# Side-chain replacements in a minibinder for an S-protein homolog

The target was an S-protein homolog from Rubroshorea leprosula, possibly a single domain of the protein.

Target sequence: MSSSPKHFVLLILLGLFLTTSDARGLFHPELLHVRMFNYIGPDIELSLHCQSKDDDLGLQKIPYKVSWGFRFHSNPWGTTQFYCNFAWQDQSHWFDIFINKRDYDYDEVEAHPWYLWTIQPAGACKLNYNTNIFDICYPWNPPPA

Starting minibinder: MLKAISLKEAIKSLSKKKSKQAEEALKALLKLKNEGKKVLIIIREDENGEIHIEVFTDDDDEQ

Predicted complex (target, then binder):
């Protein structure tokens, strides 16, 4: 399975098509990935629920040291944001798992279009492509007022 | 332990091993390299202490 708009193209040509807004790659938004690993603690299931302005990705429950992820296209205005609730036992926390201003770097995503995170009791740590370990750490977002 | 390694490092490491699993993994990685796909390789230790090599491509995470 490739991209969503593919089926339009197949109806126009006898197997070859060249007009177009189908100047691929030139204006294609970058395909980006977020993946989160449950690093809360042994035998502790992590409930996570991620959403954006336009998408609700649903509740996911993952065991310790297991991951879940999603992919998305960045929008051309650079305003894409995903935020998630993370819950386990009696804990519930919010974190912005992707903010274009904080996380997007054009040169980095050309080589490494994955934002990988460990979800830990104190917050979340992102994979650092300069060190190859998860050492870029943030605390949970403050609770709402 | 959870860390990333480069495709080049993974291929080099697997080329030194003489197991069937290593040969199959090497073939898969070389195919991805030849196709020009963007690849991320993660080494993860599971709850039992076993080491897993996980490979991600652009096609992952589709619903």
């Amino acid at each position: 399975m490739s991209s969503s708009p593919k089926h339009f193209v197949l109806l126009i040509l006898l197997g070859l098509f060249l007009t177009t807004s189908d100047a691929r790659g030139l204006f294609h938004p970058e395909l980006l990935h977020v993946r989160m690993f449950n690093y809360i603690g042994p035998d502790i299931e992590l409930s996570l629920h991620c959403q954006s302005k336009d998408d609700d990705l649903g509740l996911q429950k993952i065991p310790y040291k297991v991951s879940w992820g999603f992919r998305f296209h960045s929008n051309p205005w650079g305003t894409t944001q995903f935020y998630c609730n993370f819950a386990w036992q009696d804990q519930s926390h919010w974190f912005d798992i992707f903010i274009n201003k904080r996380d997007y770097d054009y040169d980095e995503v050309e080589a490494h279009p994955w934002y990988l995170w460990t979800i830990q009791p104190a917050g979340a740590c992102k994979l650092n492509y300069n060190t190859n370990i998860f050492d870029i750490c943030y605390p949970w977002n403050p609770p709402p007022a | 332990m959870l860390k990333a390694i480069s495709l080049k490092e993974a291929i080099k490491s697997l080329s030194k091993k003489k197991s069937k699993q290593a040969e199959e993994a090497l073939k898969a990685l070389l195919k991805l390299k030849n196709e020009g796909k963007k690849v991320l390789i993660i080494i993860r230790e599971d709850e039992n202490g076993e080491i897993h090599i996980e490979v991600f491509t652009d096609d992952d995470d589709e619903q």

All structures and outcomes here are computed predictions, and none has been checked by experiment.

1. The Leu40Phe and Glu54Arg variant was predicted to bind far less tightly than the template, meaning the best design so far, here the starting one. No reliable binding pose emerged. Binder Leu40, on the second strand, had rested against the target's Trp114 and Leu116, while Glu54 only grazed target Phe37. A rigid ring may fit poorly at 40, though the charge reversal could also be responsible.

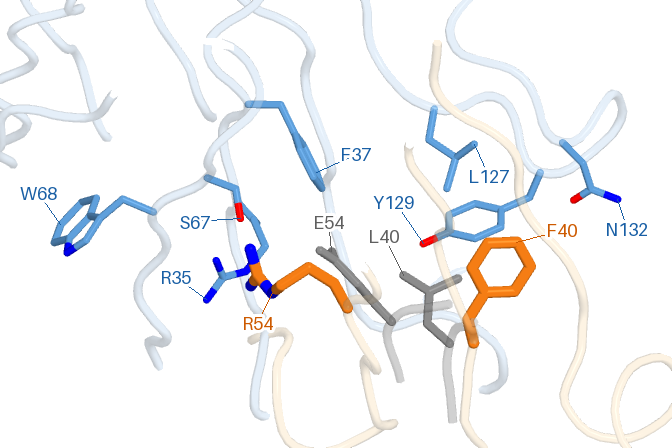
Leu40Phe and Glu54Arg overlaid on the template's pose near target Phe37, Leu127 and Tyr129, with old side chains gray, new ones orange and target residues blue. These views use one predicted model apiece and draw its polar contacts as dashes; the text counts only contacts that most of the models share.

2. With Leu2Lys and Glu47Pro, predicted binding got much worse, and the model found no convincing pose. Leu2, on the binder's first strand, had nestled against target Phe37, Tyr39 and Phe134, an aromatic patch likely to be inhospitable to a charge. Proline may also have strained the binder loop beside target Tyr64.

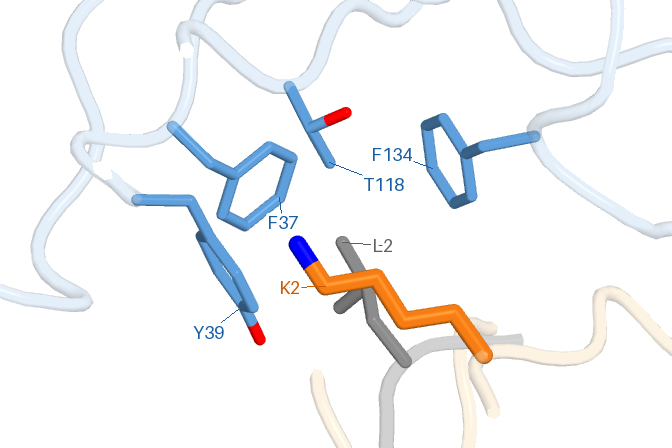
Leu2Lys with target Phe37, Tyr39, Thr118 and Phe134.

3. Lys38Ile and Glu62Ala severely destabilized the modelled complex, leaving its arrangement uncertain. The binder's loop residue Lys38 had hydrogen-bonded to the backbone of target Glu110 and leaned on Pro113 and Trp114, while Glu62 touched target Arg71. Isoleucine cannot make that side-chain bond, but neither replacement was tried alone.

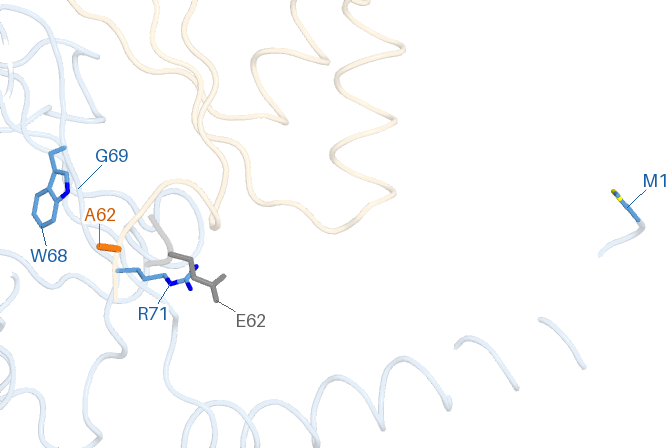
Glu62Ala with target Trp68, Gly69 and Arg71.

4. With Leu2Trp and Glu62Met included, the binder was expected to track the template closely, so the template stayed. Trp2 still met target Phe37, Tyr39 and Phe134, although the pose shifted, and Met62 gave up the contact with target Arg71. The aromatic patch apparently had room for a large nonpolar group, and Glu62 looked dispensable.

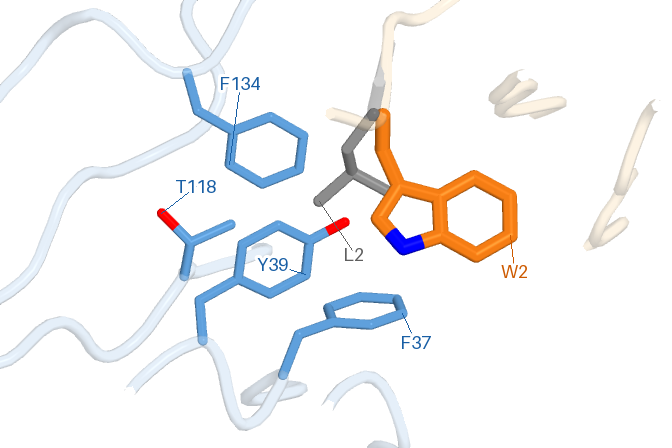
Leu2Trp with target Phe37, Tyr39 and Phe134.

5. The Glu54Ile and Phe56Asp candidate was predicted to bind far more weakly than the template and had no dependable pose. On the binder's third strand, Glu54 was peripheral, but Phe56 had lain against target Arg35 and Trp114. Aspartate might complement arginine's charge, yet it lacks the ring's broad surface, a plausible cause of the loss.

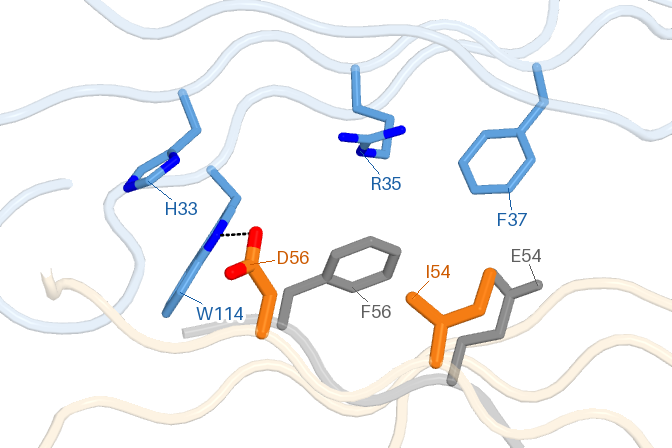
Phe56Asp and Glu54Ile with target Arg35, Phe37 and Trp114.

6. When it came to Leu2Tyr and Lys3Arg, predicted binding fell sharply, with no clear pose. Binder Lys3 had only brushed target Asn132 and Ile133. Since tryptophan had fitted at position 2, bulk alone seems an unlikely cause, and the earlier contacts do not explain the result.

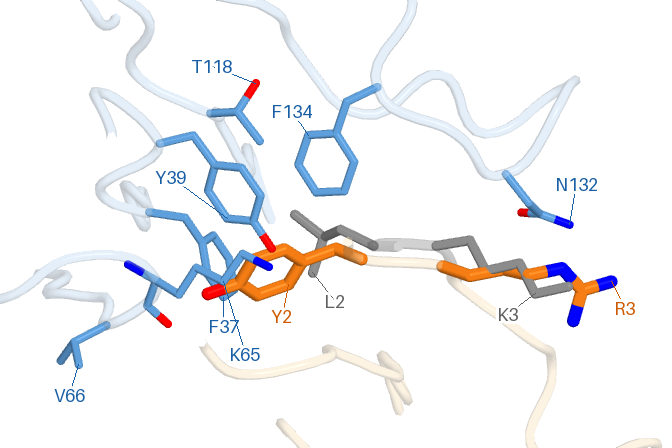
Leu2Tyr and Lys3Arg overlaid on the template's pose near target Phe37, Tyr39, Asn132 and Phe134.

7. Arg44Ala and Glu47Met left the stability of the modelled complex about unchanged, and neither was kept. Ala44 lost the arginine's packing on target Phe37 and its hydrogen bond to the backbone of target Lys65. Met47 removed a negative charge near target Asp43 but scarcely reached Tyr64. The effects may have cancelled, or both may have been small.

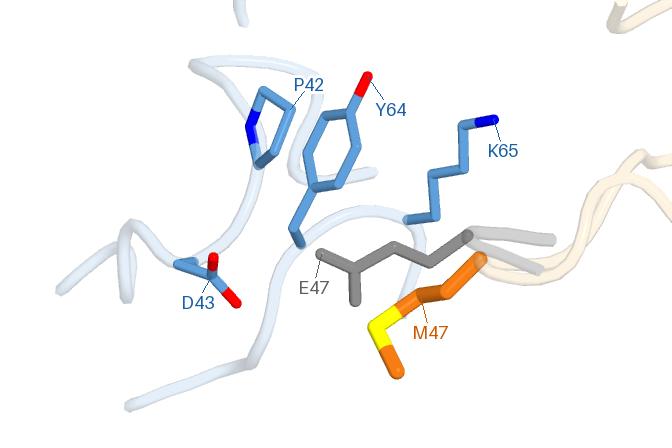
Glu47Met with target Asp43, Tyr64 and Lys65.

8. Carrying Phe56Ile and Asp61Thr, the binder was expected to underperform the template badly, and no pose was trustworthy. Asp61, in the binder's tail, had formed a salt bridge with target Arg35 and a hydrogen bond with His33. Losing both that charge and the ring at 56 probably deprived Arg35 of its partners.

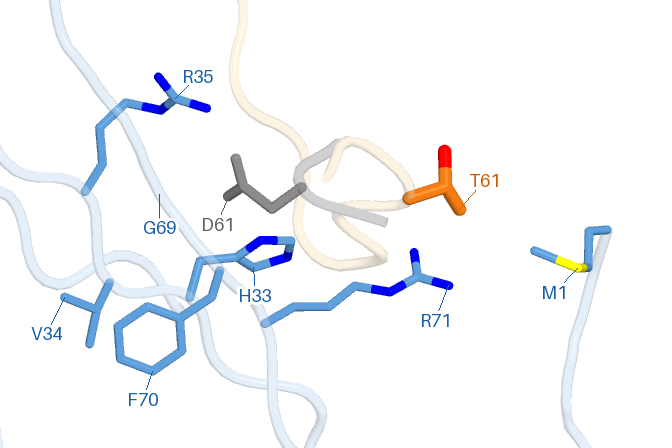
Asp61Thr overlaid on the template's pose near target His33, Arg35 and Arg71.

9. The Lys3Trp and Glu47Tyr variant was predicted to bind less tightly than the template. Trp3, like the lysine, only skimmed target Asn132 and Ile133, and Tyr47 lost touch with target Tyr64. Binder Arg44 also let go of the target, but candidate 7 had tolerated that, so the cause remained unclear.

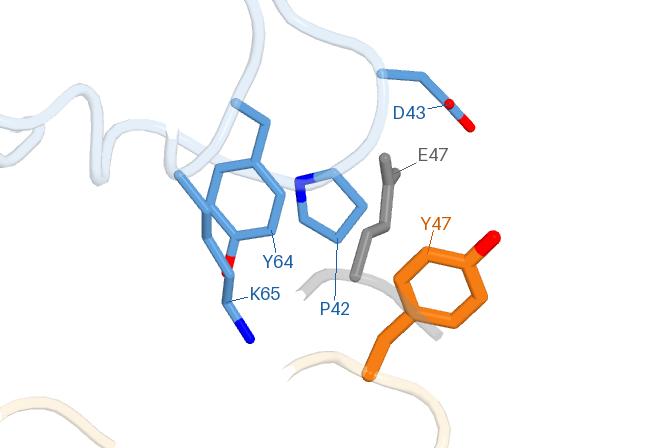
Glu47Tyr with target Asp43, Tyr64 and Lys65.

10. For Arg44Tyr and Phe56Tyr, predicted binding got worse. Tyr44 made only glancing contact, while Tyr56 stayed on target Arg35 and Trp114 and added a hydrogen bond to Arg35. However, the pose shifted, and the binder's tail lost hydrogen bonds to target His33 and Arg71. The new bond may have come at the tail's expense.

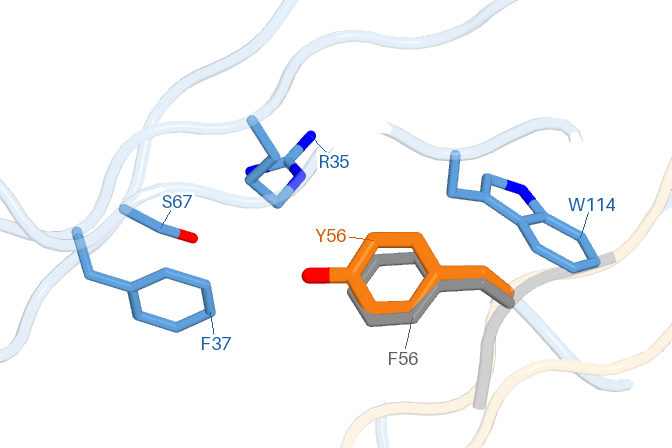
Phe56Tyr with target Arg35, Phe37 and Trp114, the old binder overlaid on the new pose.

11. Lys38Phe and Gln63Ile greatly destabilized the predicted complex, which had no well-defined pose. The binder's terminal Gln63 had hardly touched target Trp68. As in candidate 3, a hydrophobic residue displaced Lys38, hinting that this loop position prefers a flexible, polar side chain.

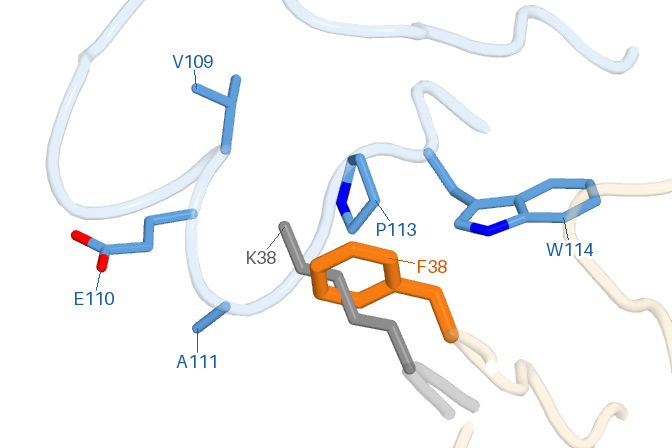
Lys38Phe with target Glu110, Pro113 and Trp114.

12. With Ile42Arg and Asp61Gln in place, the binder was expected to fall far short of the template, and it could not be placed reliably. Ile42, on the second strand, had contacted target Leu116, a greasy neighbour ill suited to arginine. Glutamine at 61 could not keep the salt bridge to target Arg35. Either might account for the loss.

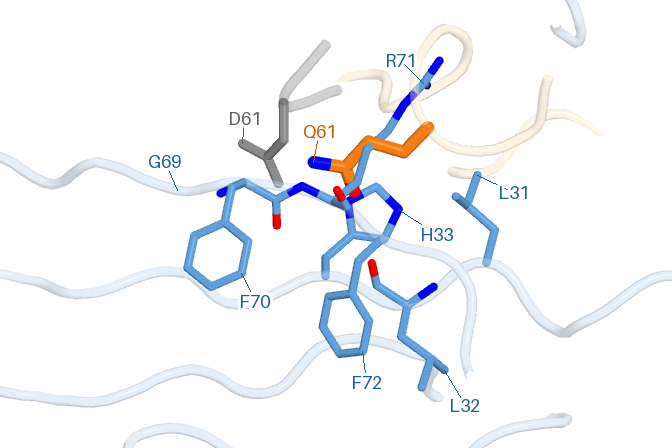
Asp61Gln overlaid on the template's pose near target His33, Gly69, Phe70 and Arg71.

13. The Leu2Ile and Ala4Glu candidate was predicted to bind more tightly and became the template. Ile2 kept the leucine's aromatic partners, and its branched shape generally suits strands. Glu4 packed against target Tyr129 in place of Leu127 and retained a hydrogen bond to Asn132, while binder Ile42 moved from target Leu116 to Phe37. Which replacement helped was not established.

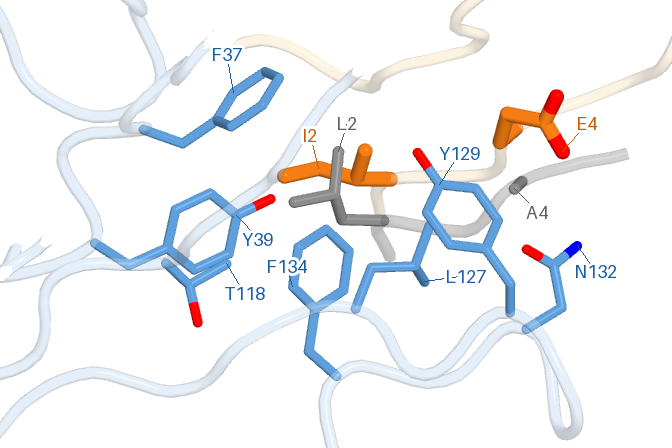
Leu2Ile and Ala4Glu with target Phe37, Tyr39, Tyr129, Asn132 and Phe134.

14. With Leu40Met and Arg44Gln, predicted binding got better, and both entered the template. Met40 held on to target Trp114 and Leu116 and also reached Leu127 and Tyr129, perhaps because an unbranched chain can follow that surface. Gln44 preserved the bond to the backbone of target Lys65, packed on Phe37 and hydrogen-bonded to Tyr39. Both are plausible contributors.

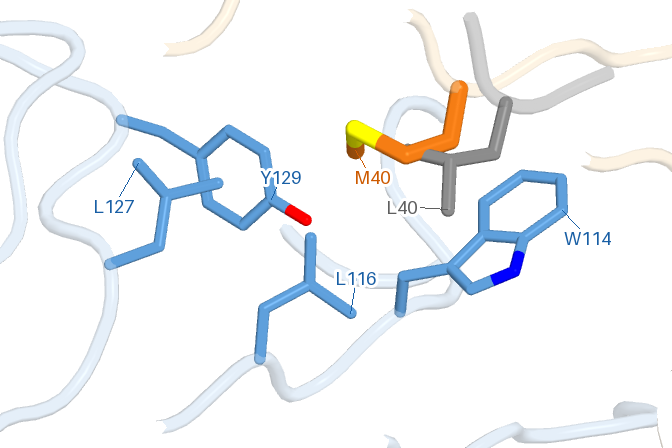
Leu40Met with target Trp114, Leu116, Leu127 and Tyr129.

15. Met40Ala and Asp58Arg strongly destabilized the modelled complex, and no credible pose remained. Alanine is too short to span the surface that binder Met40 had covered. Asp58 had bonded to target Arg71 through its own backbone, so arginine there would bring positive charge toward an already basic region.

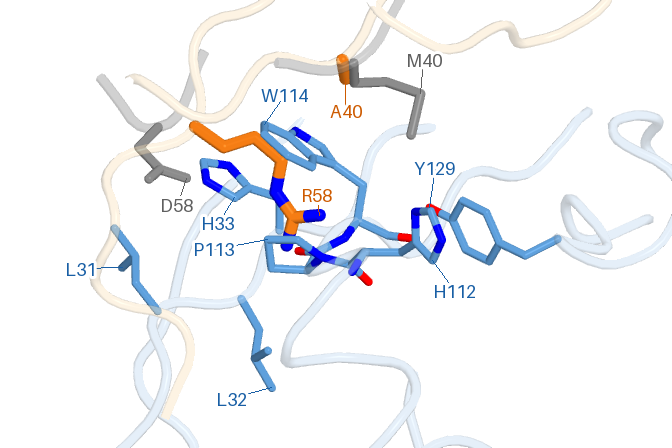
Asp58Arg and Met40Ala overlaid on the template's pose near target Leu31, His33, Trp114 and Tyr129.

16. With Glu4Ala and Val39Pro included, the binder was expected to outbind the template, and it took over that role. The restored Ala4 fitted against target Leu127 and Asn132, keeping the backbone pairing with Asn132. Pro39 made no lasting contact where valine had grazed target Trp114, though it may have stiffened the binder's loop. Binder Asp58 gained a hydrogen bond to target His33, while Lys38 lost its contacts, so those were apparently not essential.

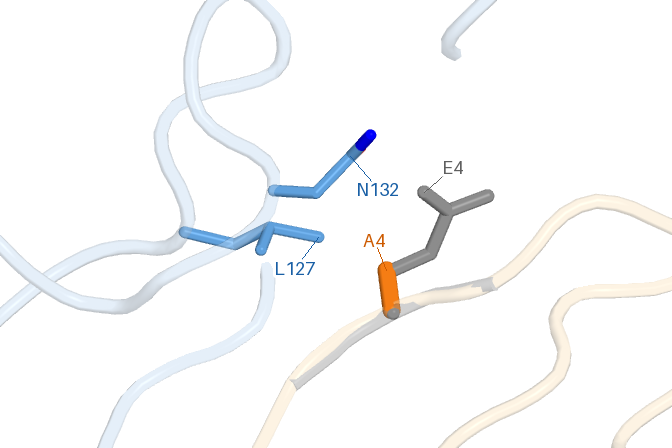
Glu4Ala with target Leu127 and Asn132.

17. The Glu45Arg and Phe56Met variant was predicted to bind far less tightly than the template and was set aside. Arg45 kept its backbone bond to target Lys65, but placed a like charge nearby. Met56 still touched target Arg35 and Trp114 while losing Phe37, and binder Met40 and Ile42 lost some packing. The ring at 56 may have supported the whole hydrophobic cluster.

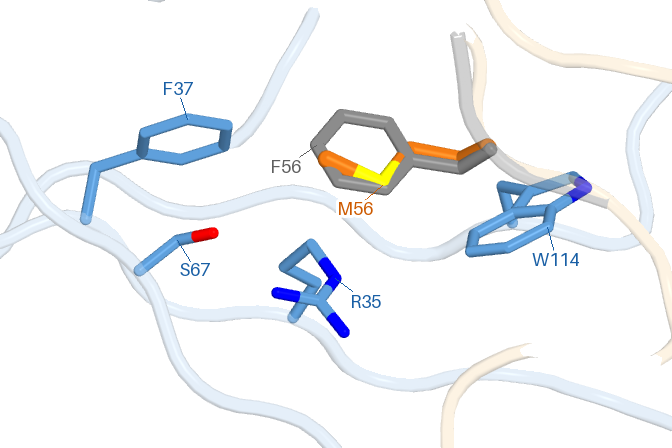
Phe56Met with target Arg35, Phe37 and Trp114.

The best design was candidate 16, which carried Leu2Ile, Val39Pro, Leu40Met and Arg44Gln. It had a confidently modelled interface and was predicted to bind far better than the starting binder.

Final sequence: MIKAISLKEAIKSLSKKKSKQAEEALKALLKLKNEGKKPMIIIQEDENGEIHIEVFTDDDDEQ

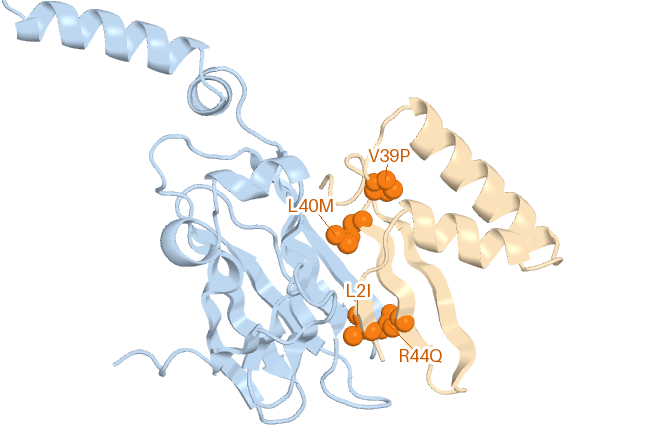
The final complex, with the target pale blue, the binder pale orange and side chains that differ from the start as orange spheres.

For this target, the predictions favor a nonpolar core built from the binder's strands: Ile2 against target Phe37, Tyr39 and Phe134, flexible Met40 across target Trp114, Leu116, Leu127 and Tyr129, Ile42 on target Phe37 and Leu116, and Phe56 against target Arg35 and Trp114. Around it, they favor a small Ala4 whose backbone pairs with target Asn132, a neutral, polar Gln44 bonding to target Tyr39 and Lys65, and an acidic tail, with Asp58 and Asp61 engaging target His33, Arg35 and Arg71. Pro39 may help by shaping its loop.

The predictions argue against charges at binder positions 2 and 42, alanine or phenylalanine at 40, hydrophobic residues at 38, and replacing Phe56 or either tail aspartate. Because replacements always came in pairs, each of these preferences remains an inference.